User: The target is a peptidase inhibitor family I36 protein from Nonomuraea.

Target sequence: MGKFGKAALAAVVSGAALAASCASPAQAATGTETSSAAAAECYASSGNLYCGNAANALIYASAGYTKPGGNPETVVDRLLTTFSYFKCYVSGQRHGGGNSIWYYTYGDVNGRWGYVAAVNVWTSTDPYPGVAHC

Starting antibody Fv: VH: QVQLQESGPGLVKPSETLSLTCTVSGFSISNDDLHWVRQAPGKGLEWLGVIISSGSTKYNTPFTSRLTISVDTSKNQFSLKLSSVTAADTAVYYCARQDYNFDIHWGQGTLVTVSS VL: EIVLTQSPDFQSVTPKEKVTITCRASQSVYKFLHWYQQKPDQSPKLLIKHAKTLVSGIPSRFSGSGSGTDFTLTINSLEAEDAATYYCQQDLRGITTFGQGTKLEIK

Co-folded model of the target and the binder:
Amino acid sequence: MGKFGKAALAAVVSGAALAASCASPAQAATGTETSSAAAAECYASSGNLYCGNAANALIYASAGYTKPGGNPETVVDRLLTTFSYFKCYVSGQRHGGGNSIWYYTYGDVNGRWGYVAAVNVWTSTDPYPGVAHC
Amino acid sequence: QVQLQESGPGLVKPSETLSLTCTVSGFSISNDDLHWVRQAPGKGLEWLGVIISSGSTKYNTPFTSRLTISVDTSKNQFSLKLSSVTAADTAVYYCARQDYNFDIHWGQGTLVTVSS
Amino acid sequence: EIVLTQSPDFQSVTPKEKVTITCRASQSVYKFLHWYQQKPDQSPKLLIKHAKTLVSGIPSRFSGSGSGTDFTLTINSLEAEDAATYYCQQDLRGITTFGQGTKLEIK
């Protein structure tokens, strides 16, 4: 089940608890938007990915959580916005989403380019079809 | 150096179809997003639509029934057809391409006048 | 639909002063807001992409800021050649709209 597992950000409740068992059982009531509630439709355009992402997703200097030798990799930026563009992908360190795909993106805090693990990008499949390899 | 050049009739009669072609030199358009934008005299910019590299199109809502954007990658050209024109369609028409690096390149623009 | 509202519509400014132009979106466009300059009888020219990224070749006196619904274009130390009309533009989900424009003149 491709992306559903990683898009299962905690079912964060928005302000309306509906007893609806009919239309959209996971429909969150609003009051506080969850990072998963606004999961925007991903699309590829000109080899780039436009897609929703986890709030405060970390952007690393390389496509991995650790450097060779096991020391932590440098975090160079964050995605503060929850819908972003990703220029291209690479294969890197396996992450908690069950694949090794990392997306190259531009951060919101420092304006730095770096890699975000696909587990934090709300794609249905990785690598997302139509996105260029870096 | 990338160049985009709009071409087509500068005068179109009301109720007829406005047809323009944008010819791109210097780069292949096969992987670009290709836009049409117009500007009525003394007015602001108005986006008409885009055709993306997959061949999918998106049109500005007021134009969905009258507008067709198409591409011919073998000629490195893309085109605009706007049917049932009126005087309100008089404008400078620009073609533009957006490349992989998110930069956008504009044609010089061509004035199209809708008049009897 | 996403409406972009610029302020002011018109501004007359003394050379070397700082100029601020704002753009407000009717709903969040995240970082997908861009700034253009257009001089009379010329094609638009992209200045800032994705809210903050200065396009190669654009003078460093231009900068952009903001995210979500509120965005600002800043020109530090205005030059005479900066007299133009400025537009913000959003392209969230591939659908483009432009602001109404801000005409900037030099006193």

All structures and binding effects here are computed, not measured.

Round 1 is VL Y30→F, numbering each chain sequentially. The tyrosine rests against target F83. Does this mutation give better affinity than the starting design has?

Model: No, predicted affinity is poorer. No reliable pose emerges, so the contacts cannot say why, though the missing hydroxyl presumably matters.

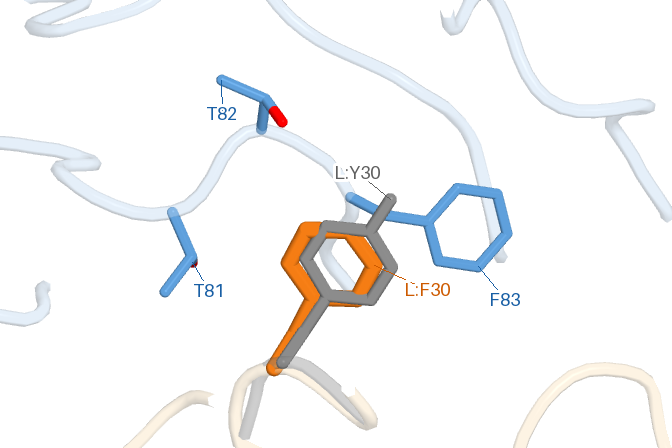
VL Y30→F is overlaid on the earlier pose, with the old side chain gray, the new one orange and target T81, T82 and F83 blue. Each close-up shows one of several predicted models, with close polar atoms joined by dashes; the discussion ignores those that don't recur across predictions.

User: Round 2 is VH S53→T, at a serine that grazes target S46. Does it raise, lower or preserve binding?

Model: It lowers predicted binding. The variant's placement is uncertain, but threonine's extra methyl may be hard to accommodate beside this target loop.

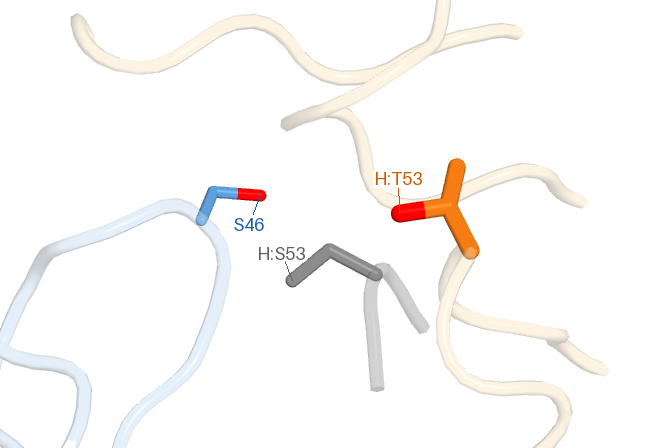
VH S53→T is overlaid on the earlier pose beside target S46.

User: Round 3 is VL Y30→W, replacing the tyrosine on target F83 again. True or false: this variant and the starting design bind about equally?

Model: False; it is predicted to bind worse, with no dependable pose. Since phenylalanine also falls short, an aromatic ring alone seems insufficient here. The start remains the current lead.

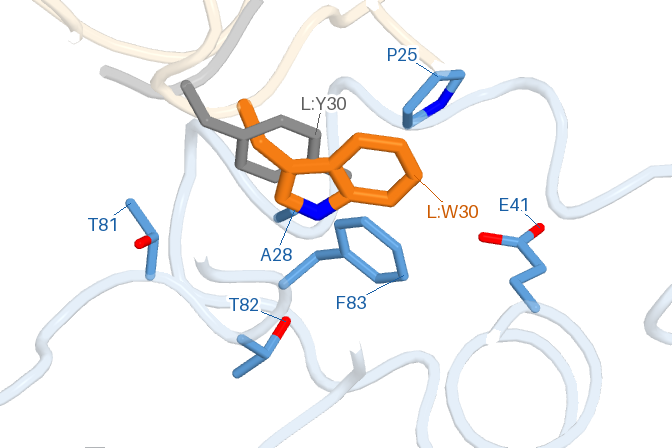
VL Y30→W is shown with target E41, T81, T82 and F83.

User: Round 4 is VH Y100→S/F102→A. The tyrosine lies against target K87 and A132, while the phenylalanine brushes target Y50 and Y85. Would the pair change binding?

Model: Yes, predicted binding is far stronger, and this becomes the current lead. VH S100 makes backbone hydrogen bonds with target N48, Y85 and K87, and VH A102 sits against target Y85. Elsewhere, VH Q98 gains a backbone hydrogen bond to target S46 and VL R93 a salt bridge to target E41, while VL G94 loses its backbone bond to target Y43. Smaller side chains probably let CDR-H3 approach the target's strands, though neither mutation can be credited alone.

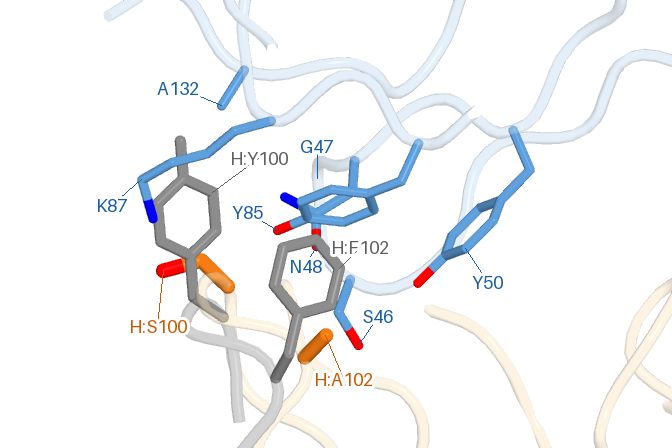
VH Y100→S/F102→A is shown with target N48, Y50, Y85, K87 and A132.

User: Round 5 is VH D33→Y. The aspartate hydrogen-bonds to target S45 and S46. Does tyrosine improve on the current lead's affinity?

Model: No, computed affinity is far poorer, and the complex cannot be placed reliably. A bulky ring probably cannot reproduce the short carboxylate's fit against the two serines.

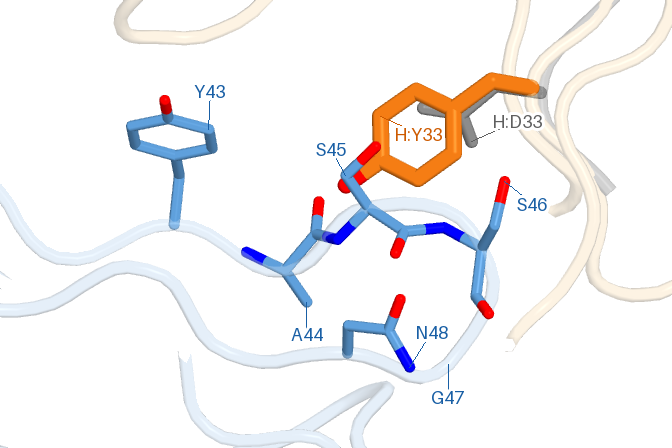
VH D33→Y is overlaid on the earlier pose near target S45 and S46.

User: Round 6 is VH N101→R, at an asparagine that hydrogen-bonds to target K87. Is binding raised, lowered or preserved?

Model: It is sharply lowered in the prediction. No trustworthy pose results, but a long cation beside the target's lysine plausibly brings repulsion and crowding.

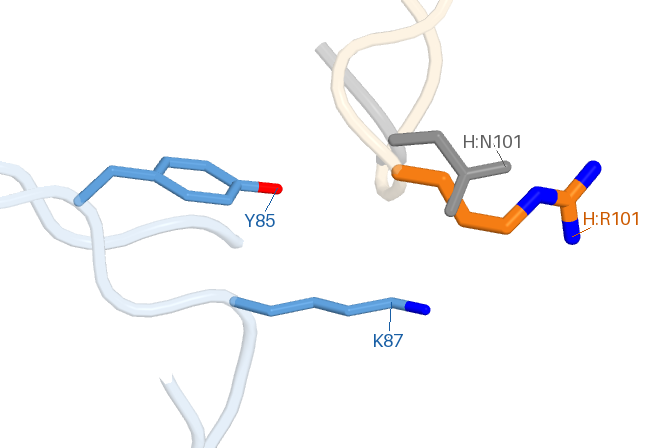
VH N101→R is shown with target Y85 and K87.

User: Round 7 is VL T96→W, at a CDR-L3 position with no stable target contact. The variant and the current lead bind about equally: true or false?

Model: False; the variant is predicted to bind better and becomes the current lead. Tryptophan has no consistent target contact either, so the contacts do not explain the gain. It might support the neighboring loops.

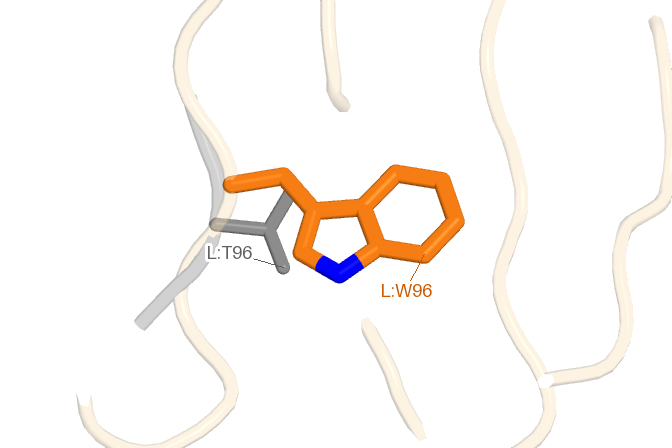
VL T96→W is shown with no target residue close enough to draw.

User: Round 8 is VH S100→Y/VL R93→D. The serine makes backbone hydrogen bonds to target N48 and Y85. The arginine leans on target E41 and Y43 and hydrogen-bonds with both. Would binding differ?

Model: Yes, it is expected to be far weaker, with no convincing pose. Restored bulk could displace CDR-H3, and aspartate could repel target E41, but the effects cannot be separated.

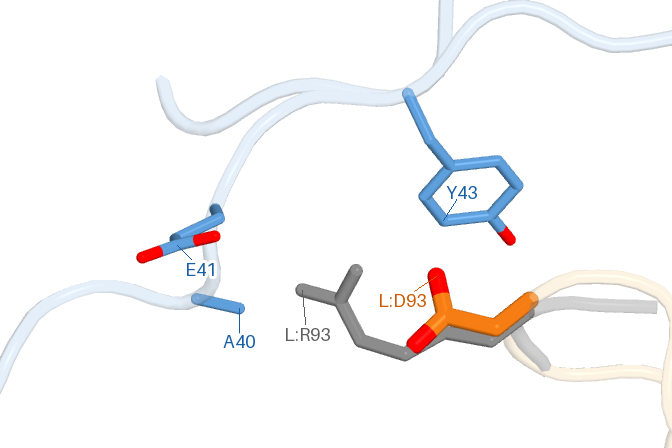
VL R93→D is overlaid on the earlier pose near target A40, E41 and Y43.

User: Round 9 is VL R93→K, at that same arginine on target E41 and Y43. Does it give better affinity?

Model: No, predicted affinity is about equal, so arginine stays. Lysine keeps the packing and backbone hydrogen bond with target Y43 but loses the E41 contacts, suggesting that those are dispensable.

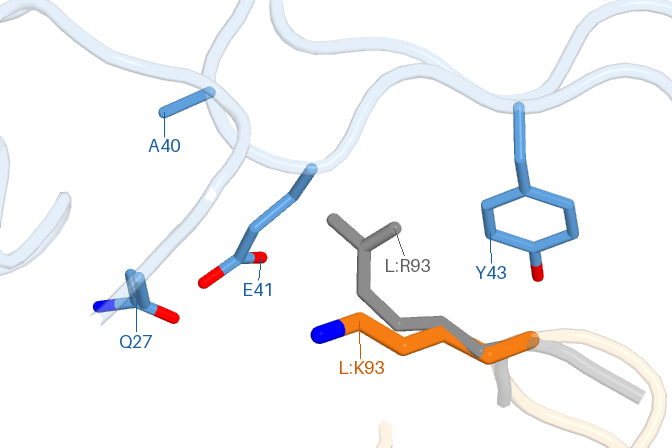
VL R93→K is shown with target Q27, A40, E41 and Y43.

User: Round 10 is VL K31→H. The lysine hydrogen-bonds to target T81 and forms a salt bridge with target D108. Say whether this raises, lowers or preserves binding.

Model: It preserves modelled binding, and the current lead is unchanged. Histidine hydrogen-bonds to target Y106 instead, while VH D33 adds contacts with target S45 and S46. These may offset the lost salt bridge.

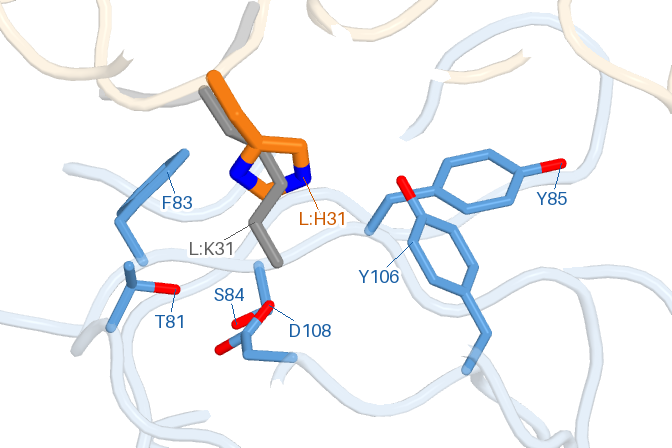
VL K31→H is shown with target T81, Y106 and D108.

User: Round 11 is VL R93→K/I95→T. The arginine contacts target E41 and Y43, while the isoleucine has no lasting target contact. True or false: binding stays about equal?

Model: False; predicted binding is worse. Lysine now only skims target Y43 and threonine makes no regular target contact, although VL L92 gains packing against target F83. Since lysine alone is tolerated, VL I95→T is implicated, at least in this pairing, perhaps by shifting CDR-L3.

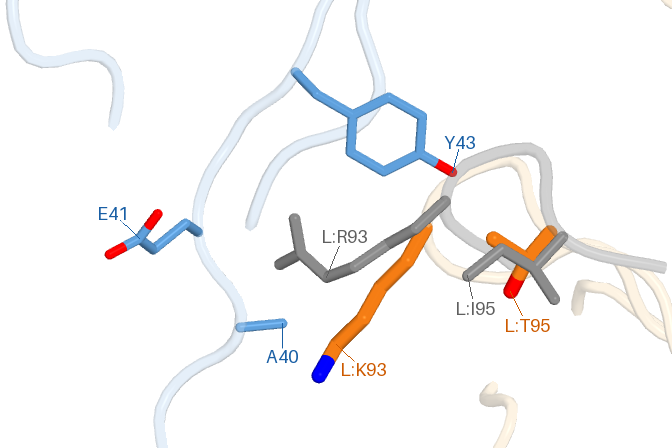
VL R93→K/I95→T is shown with target A40, E41 and Y43.

User: Round 12 is VL L92→D/R93→Q. The leucine lightly touches target Y43 and F83, and the arginine engages target E41 and Y43. Would this variant bind any differently?

Model: Yes, far more weakly in the prediction, and its pose is uncertain. Placing a carboxylate near aromatic rings or removing the positive charge near target E41 could each contribute.

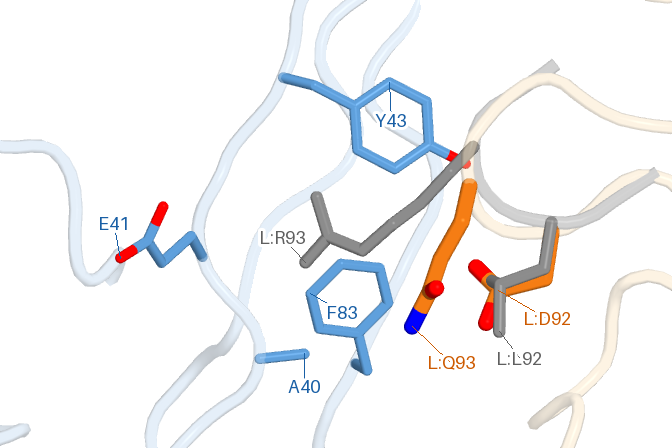
VL L92→D/R93→Q is overlaid on the earlier pose near target E41, Y43 and F83.

User: Round 13 is VH N101→E/VL H50→R. The asparagine hydrogen-bonds to target K87, while the histidine lies against target Y85 and hydrogen-bonds to target Y106. Does affinity improve?

Model: No, computed affinity is far poorer, without a reliable pose. Glutamate might seem a good partner for the target's lysine, but any attraction is apparently outweighed. Either longer side chain could be responsible.

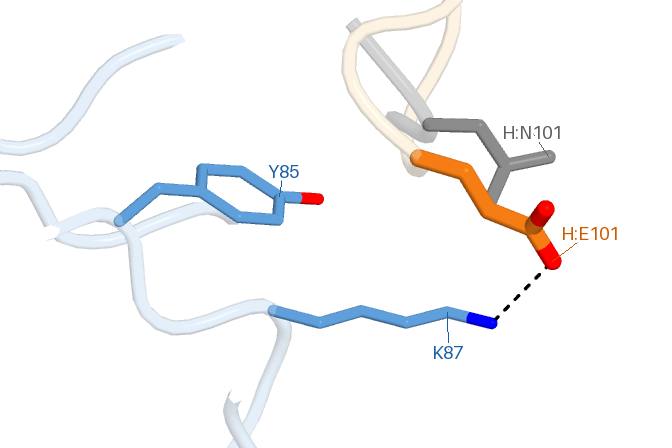
VH N101→E is shown with target Y85 and K87.

User: Round 14 is VL H50→I, at the same histidine on target Y85 and Y106. Does it raise, lower or preserve binding?

Model: It greatly lowers predicted binding, leaving no clear pose. Isoleucine offers neither a flat ring nor a side-chain hydrogen bond, and this site may need that combination.

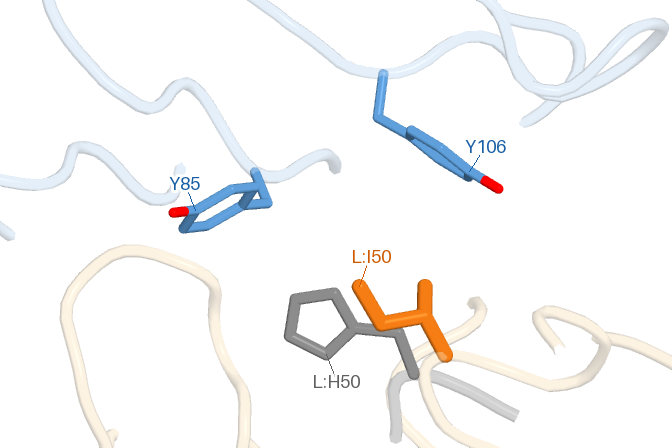
VL H50→I is shown with target Y85 and Y106.

User: Round 15 is VL F32→I. The phenylalanine nestles among target Y50, F83, S84 and Y85. True or false: the variant binds about as well as the current lead?

Model: False; it is predicted to bind better and becomes the current lead. Isoleucine keeps only the contact with target Y50, but VL K52 gains packing against target D108, and VL T53 gains packing and a hydrogen bond with target Y106. The smaller side chain may let CDR-L2 settle closer.

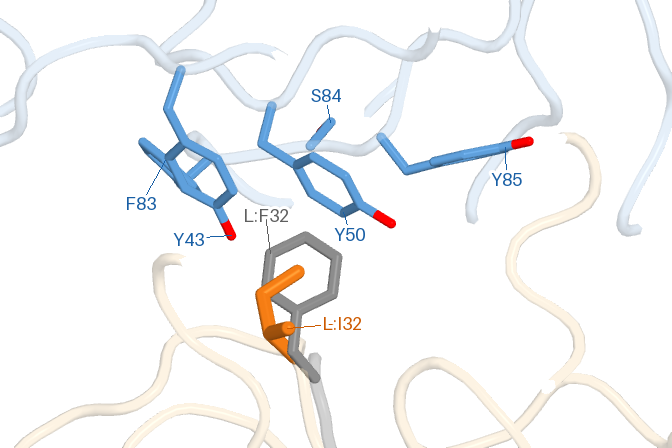
VL F32→I is shown with target Y50, F83, S84 and Y85.

User: Round 16 is VH A102→Y, at the alanine against target Y85. Would binding change?

Model: Yes, it is predicted to be far weaker, so alanine stays. Tyrosine still meets target Y85, and VL L92 gains packing against target F83. However, VH S100 loses its backbone bond to target Y85, and VL T53 its hydrogen bond to target Y106. The ring probably props the surfaces apart.

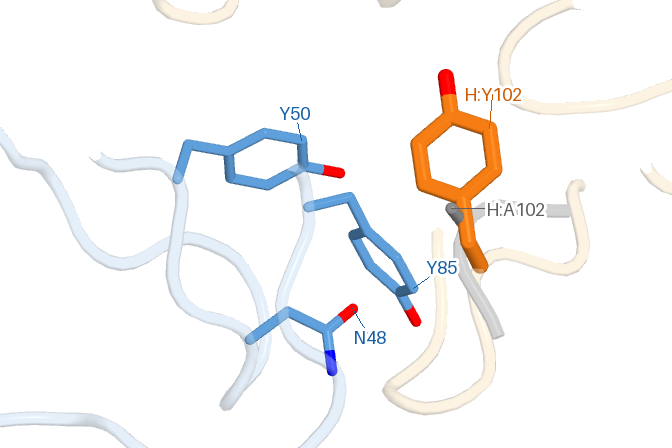
VH A102→Y is shown with target N48, Y50 and Y85.

User: Which design ranks best overall?

Model: The round 15 design, carrying VH Y100→S/F102→A and VL F32→I/T96→W. It has a confidently modelled interface and is predicted to bind far better than the start.

Its sequence: VH: QVQLQESGPGLVKPSETLSLTCTVSGFSISNDDLHWVRQAPGKGLEWLGVIISSGSTKYNTPFTSRLTISVDTSKNQFSLKLSSVTAADTAVYYCARQDSNADIHWGQGTLVTVSS VL: EIVLTQSPDFQSVTPKEKVTITCRASQSVYKILHWYQQKPDQSPKLLIKHAKTLVSGIPSRFSGSGSGTDFTLTINSLEAEDAATYYCQQDLRGIWTFGQGTKLEIK

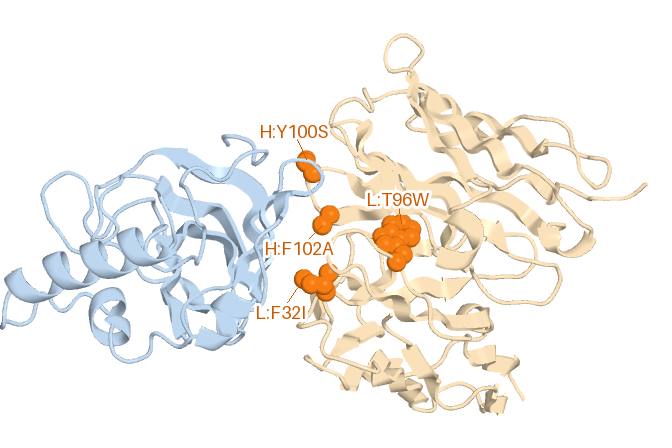
The whole final complex shows the target in pale blue and the binder in pale orange, with side chains that differ from the start as orange spheres.

User: What does this target want from a binder?

Model: In VH, the predictions favor small residues at 100 and 102, apparently so the CDR-H3 backbone can bond with target S46, N48 and Y85. They also favor short polar side chains, with VH D33 at target S45 and S46, and VH N101 at target K87.

In VL, they favor Y30 against target F83, the compact hydrophobic I32 against target Y50, and H50 at target Y85 and Y106, supported by VL K52 and T53 at target D108 and Y106. VL 93 accepts arginine or lysine beside target Y43, and VL 31 accepts lysine or histidine. VL I95 and W96 are preferred despite lacking steady target contacts.

The predictions argue against bulk at VH 33, 101 and 102, threonine at VH 53, phenylalanine or tryptophan at VL 30, and isoleucine at VL 50. Acidic residues at VL 92 or 93 also look unfavorable, though they appear only in paired mutations.